Scientist: The target is Mini-ribonuclease 3 from Eubacteriales. The site is a mostly helical surface with neighbouring acidic and basic patches, and the binder is an antibody Fv.

Target: MFEAMEKAFQIGEVNVALYSPLTLAYIGDCVYELIIRTNLVTRGNAPVNKLNKKASNLAKASTQARIIESIMDMLSEDEEAAYKRGRNAHSCTKAKNASTSDYRKATGFEALIGYLYLQKKFDRIMELVKKGFQEEHIS

Starting design: VH: QVQLVQSGAEVKKPGASVKVSCKAFGYTLDKYRLHWVRQAPGQGLEWVGWIRPASGRTKYAQKFQGRVTMTRDTSISTAYMELSRLRSDDTAVYYCAREDFKSPYDIADVWGQGTMVTVSS VL: DIQMTQSPSSVSASVGDRVTIACRASQDIFKFLNWYQQRPGKAPQLLIYAAKHLQSGVPSRFSGSGSGTDFTLTINSLQPEDFATYYCQQGLSSPYTFGGGTKLEIK

The two are predicted to dock like this:
Amino acid sequence: MFEAMEKAFQIGEVNVALYSPLTLAYIGDCVYELIIRTNLVTRGNAPVNKLNKKASNLAKASTQARIIESIMDMLSEDEEAAYKRGRNAHSCTKAKNASTSDYRKATGFEALIGYLYLQKKFDRIMELVKKGFQEEHIS
Amino acid sequence: QVQLVQSGAEVKKPGASVKVSCKAFGYTLDKYRLHWVRQAPGQGLEWVGWIRPASGRTKYAQKFQGRVTMTRDTSISTAYMELSRLRSDDTAVYYCAREDFKSPYDIADVWGQGTMVTVSS
Amino acid sequence: DIQMTQSPSSVSASVGDRVTIACRASQDIFKFLNWYQQRPGKAPQLLIYAAKHLQSGVPSRFSGSGSGTDFTLTINSLQPEDFATYYCQQGLSSPYTFGGGTKLEIK
């Protein structure tokens, strides 16, 4: 799909170093959602209400936070940096409660995915997401 | 009160191994990453690696890869760092330090008292 | 690996003085810079995180600034208990490297 978009829209080379972590999280959110929905839809035709509920549970901040925590040891130096920049994009201070902490980690996870996506590291994204799903016992 | 208590000083010969322990008091060991940092006499601080006690997962500085092993026994709230094939330049104080993962910057908020490891022929 | 360079390596100062310690990273570490204080024979203690945020219990005479590659620790109105060695550390990515240290000595 990325190559098709490059041809159709005349997309040039992207330098991810120039991108803010919030911009990376912006596109990473969509990429992660696409992975989730592809997995749900390809397992069978189901009512959209049931698909939406399952997708929402997989995409919510608390689930993303647990996933990124479980794969932290796998991250390379630059991947860890991308995650941390996204995690800290809104605030540098200690979180007030668990929901704020989860939201920040989720933003970091999405920034990591966006960072890899714009570099066309699709296999790496799948490796990380698959490992995170295994650790969360998501089939 | 939260505290990390390390094992006593060790004297070793080159080629031997050393295993330093770090016992946690006042908190649940498996909820926080634990870092190991060393300091050669009169020198600065050097990061060795971390362990996540809940899973046993580790990450080591490249310099120590293949010589260091970090483990834990959560039933006794204790973490370990083992360094093998010791050399004289491994002579240092070895610290364990707890990461405050509520902090957005992976900071070490509680430190052990340090363990002196001396490597001499 | 990200290299951290501190200057000066030592400084002599009097009680009441203002002291500034510099730290430089070999690459952009944004605001992922921590400062530690180490008194002789003691373990390091966290002083400042995220370049400028004081750890709980740290006196307001300590301040930090900077982002990117250049960072500064400032101690206003130096007190006797401030004579120690100070280390910066990058917290962006492992290995979490430290600066070489700055020893603050009483004049």
């Amino acid at each position: 799909m990325f190559e098709a978009m490059e041809k159709a829209f005349q997309i040039g080379e992207v330098n991810v170093a120039l991108y803010s972590p919030l911009t990376l999280a912006y596109i990473g959110d969509c990429v992660y959602e696409l992975i989730i929905r592809t997995n749900l839809v390809t397992r069978g035709n189901a009512p959209v209400n049931k698909l939406n509920k399952k997708a929402s549970n997989l995409a919510k901040a608390s689930t993303q936070a647990r996933i990124i925590e479980s794969i932290m040891d796998m991250l390379s130096e630059d991947e860890e940096a991308a995650y941390k920049r996204g995690r800290n994009a809104h605030s540098c201070t200690k979180a007030k409660n668990a929901s704020t902490s989860d939201y920040r980690k989720a933003t970091g996870f999405e920034a990591l995915i966006g960072y890899l996506y714009l570099q066309k590291k699709f296999d790496r994204i799948m490796e990380l997401v698959k490992k995170g799903f295994q650790e969360e016992h998501i089939s | 009160q939260v505290q990390l208590v390390q094992s006593g000083a060790e004297v070793k010969k080159p080629g031997a191994s050393v295993k330093v322990s770090c016992k946690a008091f006042g908190y649940t060991l498996d909820k926080y990453r634990l870092h190991w940092v060393r300091q050669a006499p009169g020198q600065g601080l050097e990061w060795v690696g971390w362990i996540r006690p809940a899973s046993g997962r580790t990450k080591y500085a490249q310099k120590f890869q293949g010589r260091v092993t970090m483990t834990r026994d959560t039933s006794i709230s204790t973490a370990y760092m083992e360094l093998s094939r010791l050399r004289s330049d491994d002579t240092a104080v070895y610290y364990c330090a707890r990461e405050d993962f509520k902090s957005p910057y992976d900071i070490a908020d509680v430190w052990g008292q340090g363990t002196m490891v001396t490597v001499s022929s | 690996d990200i290299q951290m360079t501190q200057s000066p390596s030592s400084v002599s100062a009097s009680v009441g003085d203002r002291v500034t310690i510099a730290c430089r990273a070999s690459q952009d570490i944004f605001k992922f810079l921590n400062w530690y204080q180490q008194r002789p024979g003691k373990a390091p203690q966290l002083l400042i995180y995220a370049a400028k945020h004081l750890q709980s219990g740290v006196p307001s005479r300590f301040s930090g600034s900077g982002s990117g590659t250049d960072f500064t620790l400032t101690i206003n109105s130096l007190q006797p208990e401030d004579f120690a060695t100070y280390y910066c550390q990058q917290g962006l990515s492992s290995p979490y490297t430290f600066g070489g240290g700055t020893k603050l000595e009483i004049k």

Colleague: All structures and binding effects here are computed, not measured. H: and L: mark the binder's heavy and light chains, and target residues have no prefix. Numbering runs sequentially along each chain.

Scientist: H:K102, in CDR-H3, only grazes K94 and A95. Is H:K102G expected to enhance or reduce affinity?

Colleague: It is expected to do neither, so the starting sequence remains the working design. Glycine just brushes S101, and the lysine probably contributes little here.

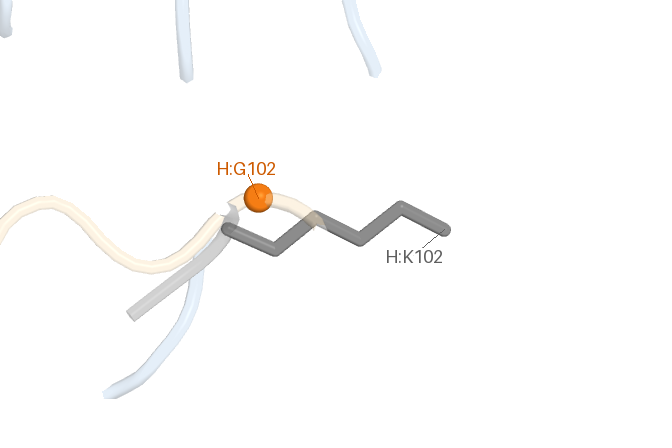
H:K102G, with the old side chain gray and the new orange; target residues, blue in close-ups, are too distant to appear. Only one of the repeated predictions is pictured each time, with dashes for its possible hydrogen bonds; the description keeps to bonds found in a majority of the models.

Scientist: L:S94, in CDR-L3, hydrogen-bonds to E80 through both backbone and side chain. Does L:S94T bind more tightly or more loosely than the working design?

Colleague: Far more loosely, by prediction, with no reliable pose. Threonine keeps a hydroxyl, so its extra methyl may crowd the site.

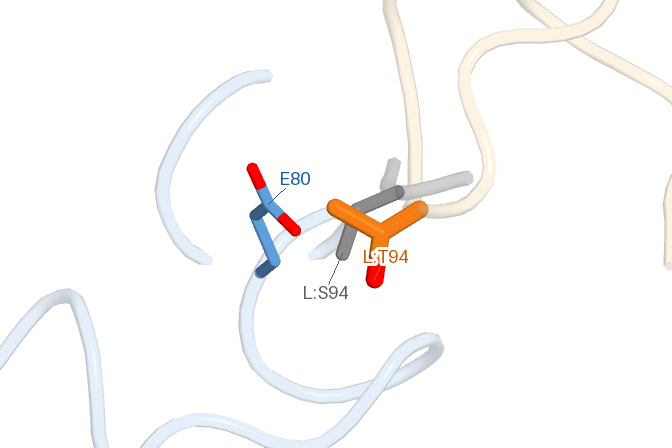
L:S94T laid onto the earlier pose, with E80.

Scientist: H:D106, in CDR-H3, forms salt bridges with K84 and R87. Would H:D106Q be a stronger or weaker candidate?

Colleague: Much weaker, the prediction says, and its placement is uncertain. A neutral amide presumably cannot replace the charge pairing with these basic residues.

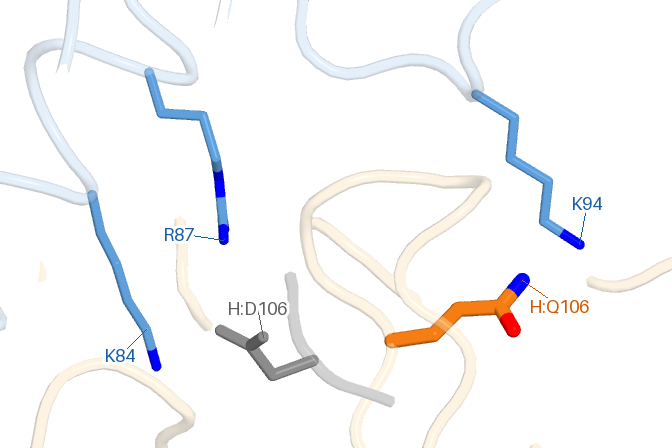
H:D106Q laid onto the earlier pose, with K84, R87 and K94.

Scientist: Does L:S94Y, replacing that same serine bonded to E80, improve binding?

Colleague: No, it is a large predicted regression, without a dependable pose. Both larger hydroxyl-bearing residues fare badly, suggesting that serine's small size matters.

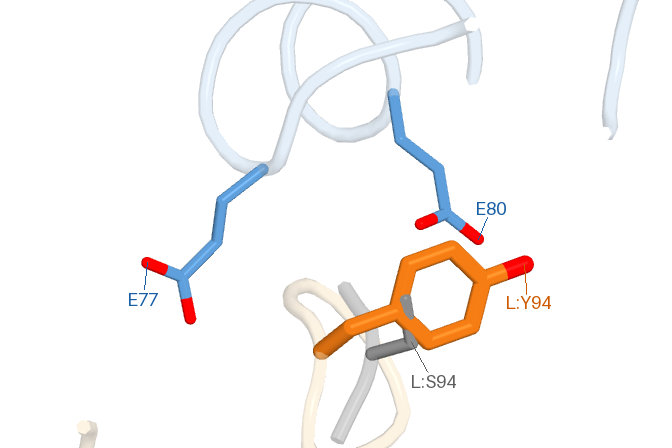
L:S94Y laid onto the earlier pose, with E77 and E80.

Scientist: L:Y96, in CDR-L3, hydrogen-bonds to E80 and K84. Should L:Y96G enhance or reduce affinity?

Colleague: It is expected to reduce it sharply, and no convincing pose emerges. Glycine lacks the ring and hydroxyl that probably anchor this loop to the helix.

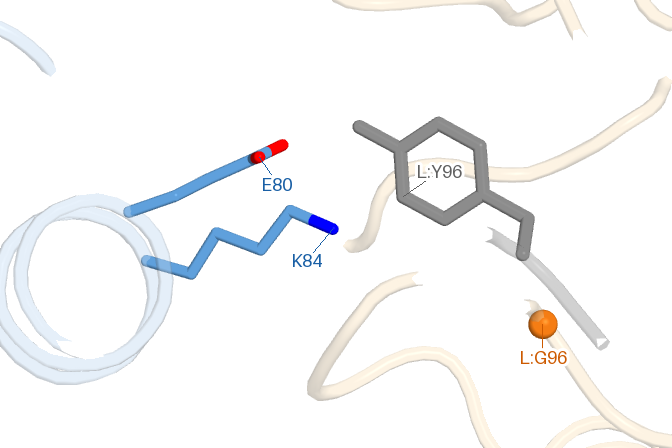
L:Y96G, with E80 and K84.

Scientist: H:R52, in CDR-H2, forms a salt bridge with E69. Is binding tighter or looser with H:R52N?

Colleague: Tighter, as modelled, and this becomes the working design. Asparagine rests against D73 and hydrogen-bonds to it. Meanwhile H:P104 gains contact with R104, and both it and H:Y105 leave C92. A short polar side chain may fit here better than a long charged one.

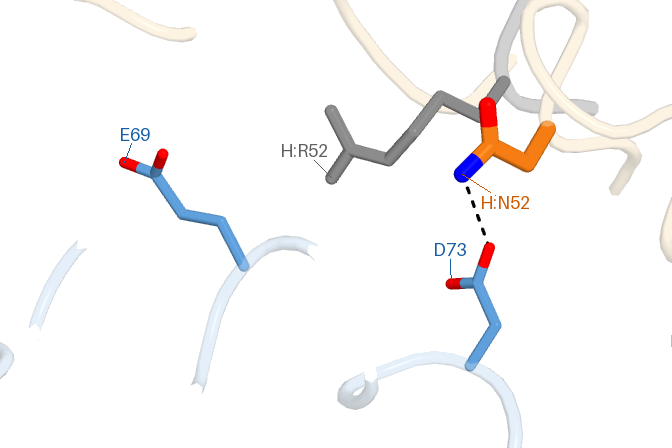
H:R52N, with E69 and D73.

Scientist: H:R33, in CDR-H1, now forms salt bridges with D73 and E80. Would H:R33G make a stronger or weaker candidate?

Colleague: A far weaker one, by prediction. Glycine makes no lasting target contact, and H:N52 loses its hydrogen bond to D73. H:K59 gains a salt bridge with E80, apparently too little to replace arginine's hold on the acidic patch.

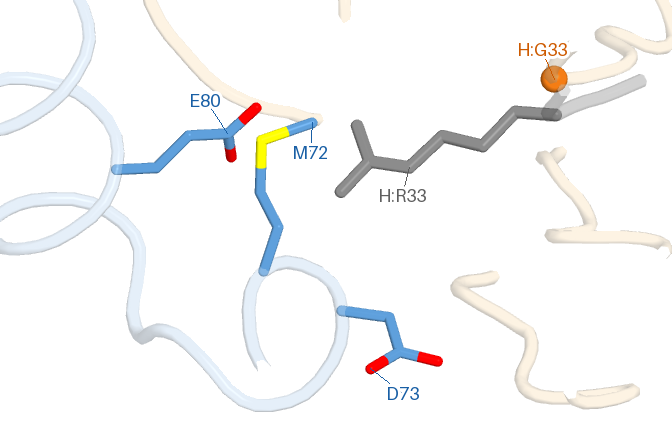
H:R33G, with M72, D73 and E80.

Scientist: In CDR-H3, H:P104 touches R104 and bonds through its backbone to R87 and N88. In CDR-L1, L:F30 lies against R85, and L:F32 against K84, R85 and N88. Does H:P104I/L:F30E/L:F32Y improve binding?

Colleague: No, computed binding is much worse. Isoleucine contacts R87 and keeps that backbone bond, but loses the one to N88. Glutamate adds a salt bridge with R85, and tyrosine hydrogen-bonds to N88 and the K84 backbone. H:K102 and L:D28 gain contacts too. These contacts do not readily explain the drop, and no single mutation can be blamed.

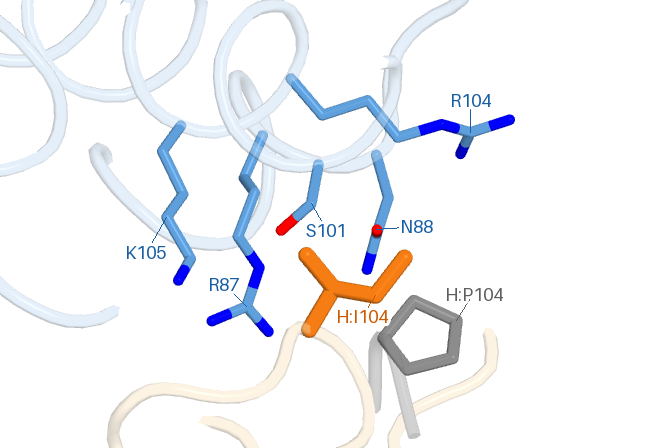
H:P104I, with R87, N88, S101, R104 and K105.

Scientist: H:N52 bonds to D73, the H:P104 backbone to R87 and N88, and the backbone of L:G91, in CDR-L3, to K84. Is H:N52F/H:P104A/L:G91E expected to raise or lower affinity?

Colleague: Neither is expected, so the working design stays. The pose shifts: phenylalanine lies against M72 and D73, alanine keeps the backbone bond to R87, and glutamate keeps the one to K84. The salt bridges from H:R33 to D73 and H:D106 to K84 disappear, while H:S55 bonds to D73 and H:F101 meets M72. Gains and losses may cancel.

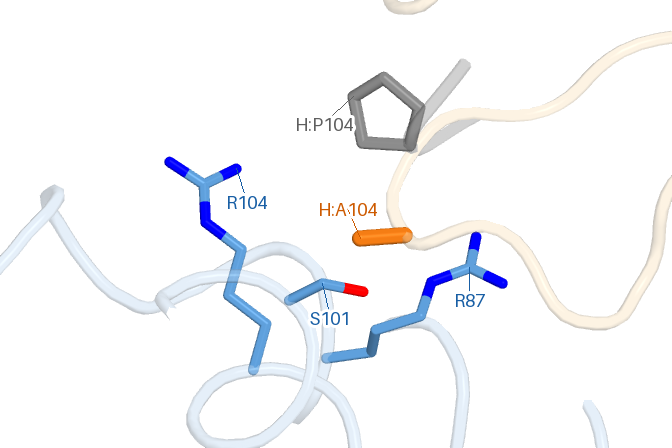
H:P104A, with R87, S101 and R104.

Scientist: L:F30 rests against R85. Does L:F30M bind more tightly or more loosely?

Colleague: More tightly, in the prediction, so it joins H:R52N in the working design. Methionine still touches R85, which loses L:F32 but gains L:L92 and a backbone hydrogen bond from L:D28. L:Y96 also settles against E80. A flexible side chain may let its neighbours fit more closely.

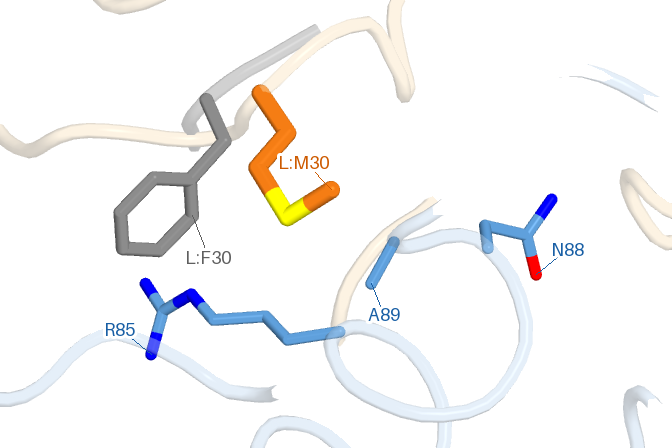
L:F30M, with R85, N88 and A89.

Scientist: L:L92, in CDR-L3, sits against A81 and R85. Would L:L92E be a stronger or weaker candidate?

Colleague: Far weaker, as computed, with no trustworthy pose. Despite the positive charges nearby, this spot seems to need nonpolar packing.

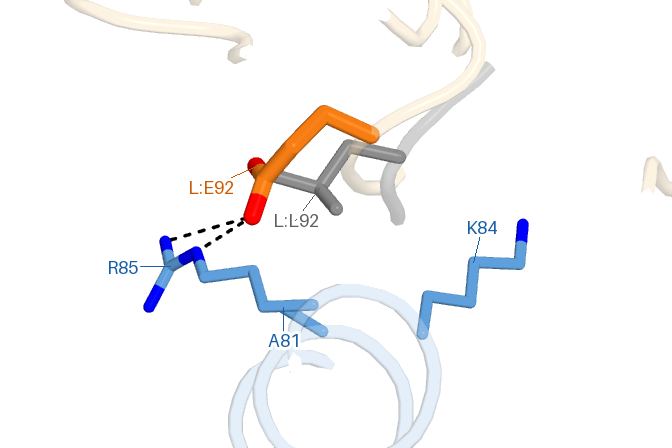
L:L92E, with A81, K84 and R85.

Scientist: H:W50, in CDR-H2, lies against D73. Is H:W50K an improvement?

Colleague: No, it is a predicted regression. Lysine only skims E80. The broad ring probably supplies packing that a positive charge cannot replace, even beside acidic residues.

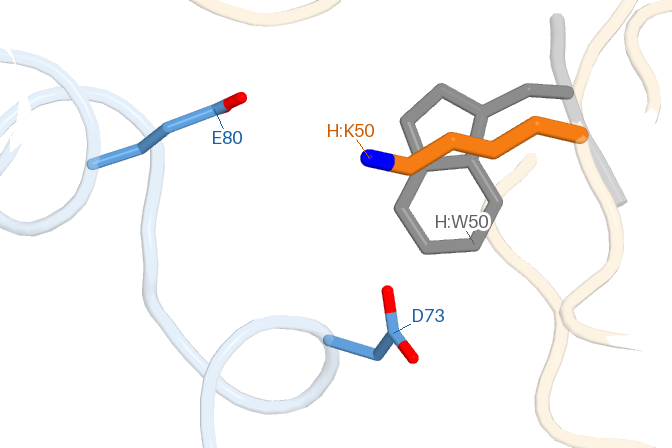
H:W50K, with D73 and E80.

Scientist: H:R33 pairs with D73, H:D106 pairs with K84 and R87, and L:F32 touches K84 and N88. Should H:R33G/H:D106A/L:F32R enhance or reduce affinity?

Colleague: A large reduction is expected, and the pose is unresolved. Losing salt bridges and adding arginine beside a basic patch could both hurt. H:R33G is damaging alone in an earlier design, but the contributions here cannot be separated.

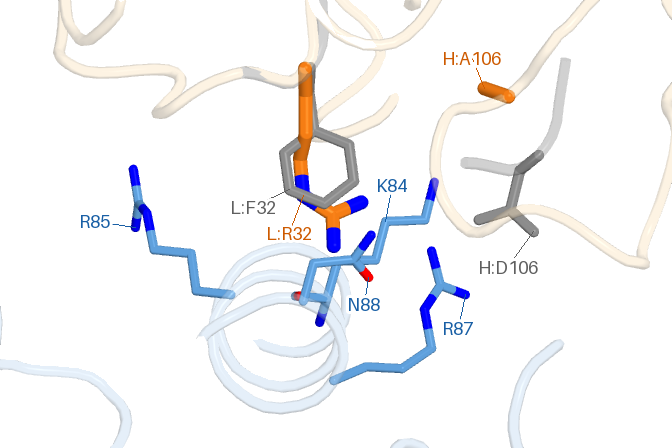
L:F32R and H:D106A laid onto the earlier pose, with K84, R85, R87 and N88.

Scientist: H:R57, in CDR-H2, now lies against D73 and M74. Is binding tighter or looser with H:R57H?

Colleague: Neither; modelled binding is about the same, and the working design keeps arginine. Histidine retains the D73 contact, which may be enough here.

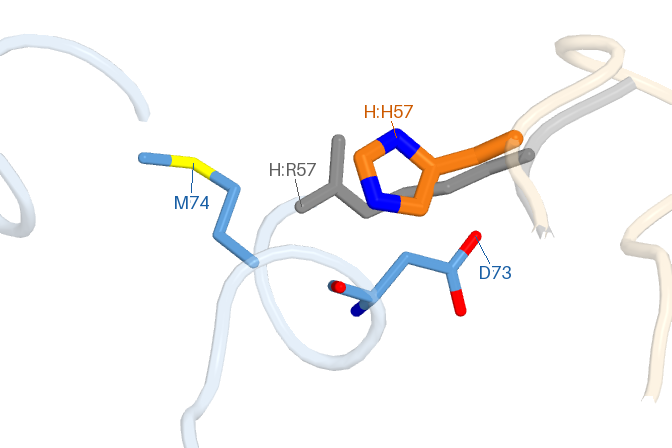
H:R57H, with D73 and M74.

Scientist: H:P104 makes backbone bonds to R87 and N88, its neighbour H:Y105 touches N88, and the L:G91 backbone bonds to K84. Does H:P104V/H:Y105D/L:G91D improve binding?

Colleague: Yes, it is a predicted improvement, and all three mutations are kept. Valine preserves both backbone bonds and nestles against R87, K94 and K105. H:D105 contacts K94 and hydrogen-bonds to its backbone, L:D91 keeps the K84 bond, and H:S103 gains a backbone bond to R87. Added packing and negative charge plausibly suit this basic patch, though neither new aspartate forms a salt bridge and no mutation can be credited alone.

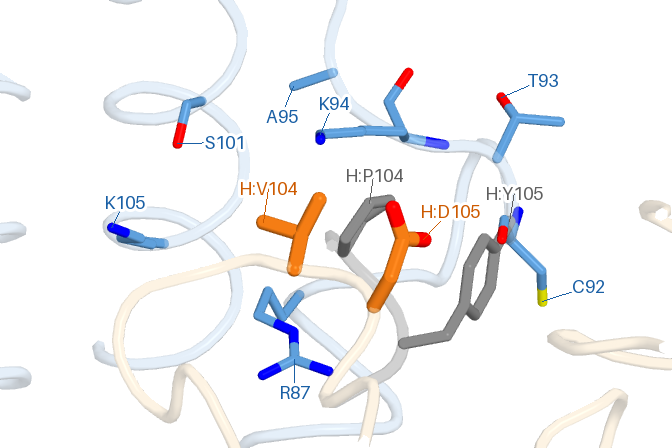
H:P104V and H:Y105D, with target residues including R87, K94 and K105.

Scientist: Which design is best overall?

Colleague: The one carrying H:R52N/H:P104V/H:Y105D/L:F30M/L:G91D. It is predicted to bind far better than the start, with a confidently modelled interface.

Its sequence: VH: QVQLVQSGAEVKKPGASVKVSCKAFGYTLDKYRLHWVRQAPGQGLEWVGWINPASGRTKYAQKFQGRVTMTRDTSISTAYMELSRLRSDDTAVYYCAREDFKSVDDIADVWGQGTMVTVSS VL: DIQMTQSPSSVSASVGDRVTIACRASQDIMKFLNWYQQRPGKAPQLLIYAAKHLQSGVPSRFSGSGSGTDFTLTINSLQPEDFATYYCQQDLSSPYTFGGGTKLEIK

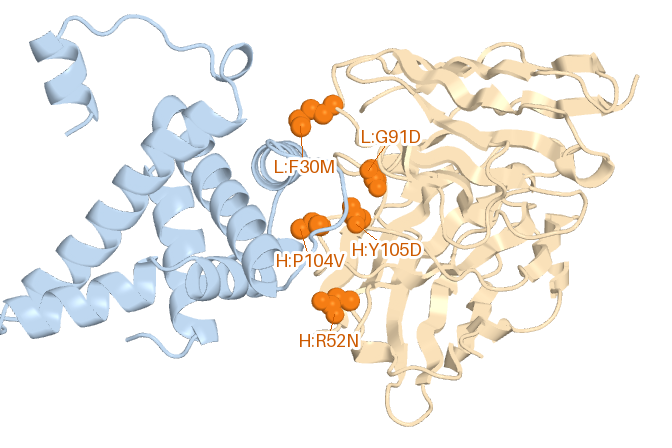
The final complex, with the target pale blue, the binder pale orange and the mutated side chains as orange spheres.

Scientist: What does this target want from a binder?

Colleague: The predictions favor opposite charges at specific anchors: arginine at H:33 facing D73, and aspartate at H:106 facing K84 and R87. Around E80, they favor the small L:S94 and the hydrogen-bonding ring of L:Y96. D73 suits the broad H:W50 and short, polar H:N52, while R85 suits nonpolar L:L92 and flexible L:M30. On the basic patch, H:V104, H:D105 and L:D91 are favored as a set.

The predictions argue against removing the charged anchors, enlarging L:S94, stripping the side chain from L:Y96, or trading the packing at H:W50 or L:L92 for a charge merely because an opposite charge lies nearby.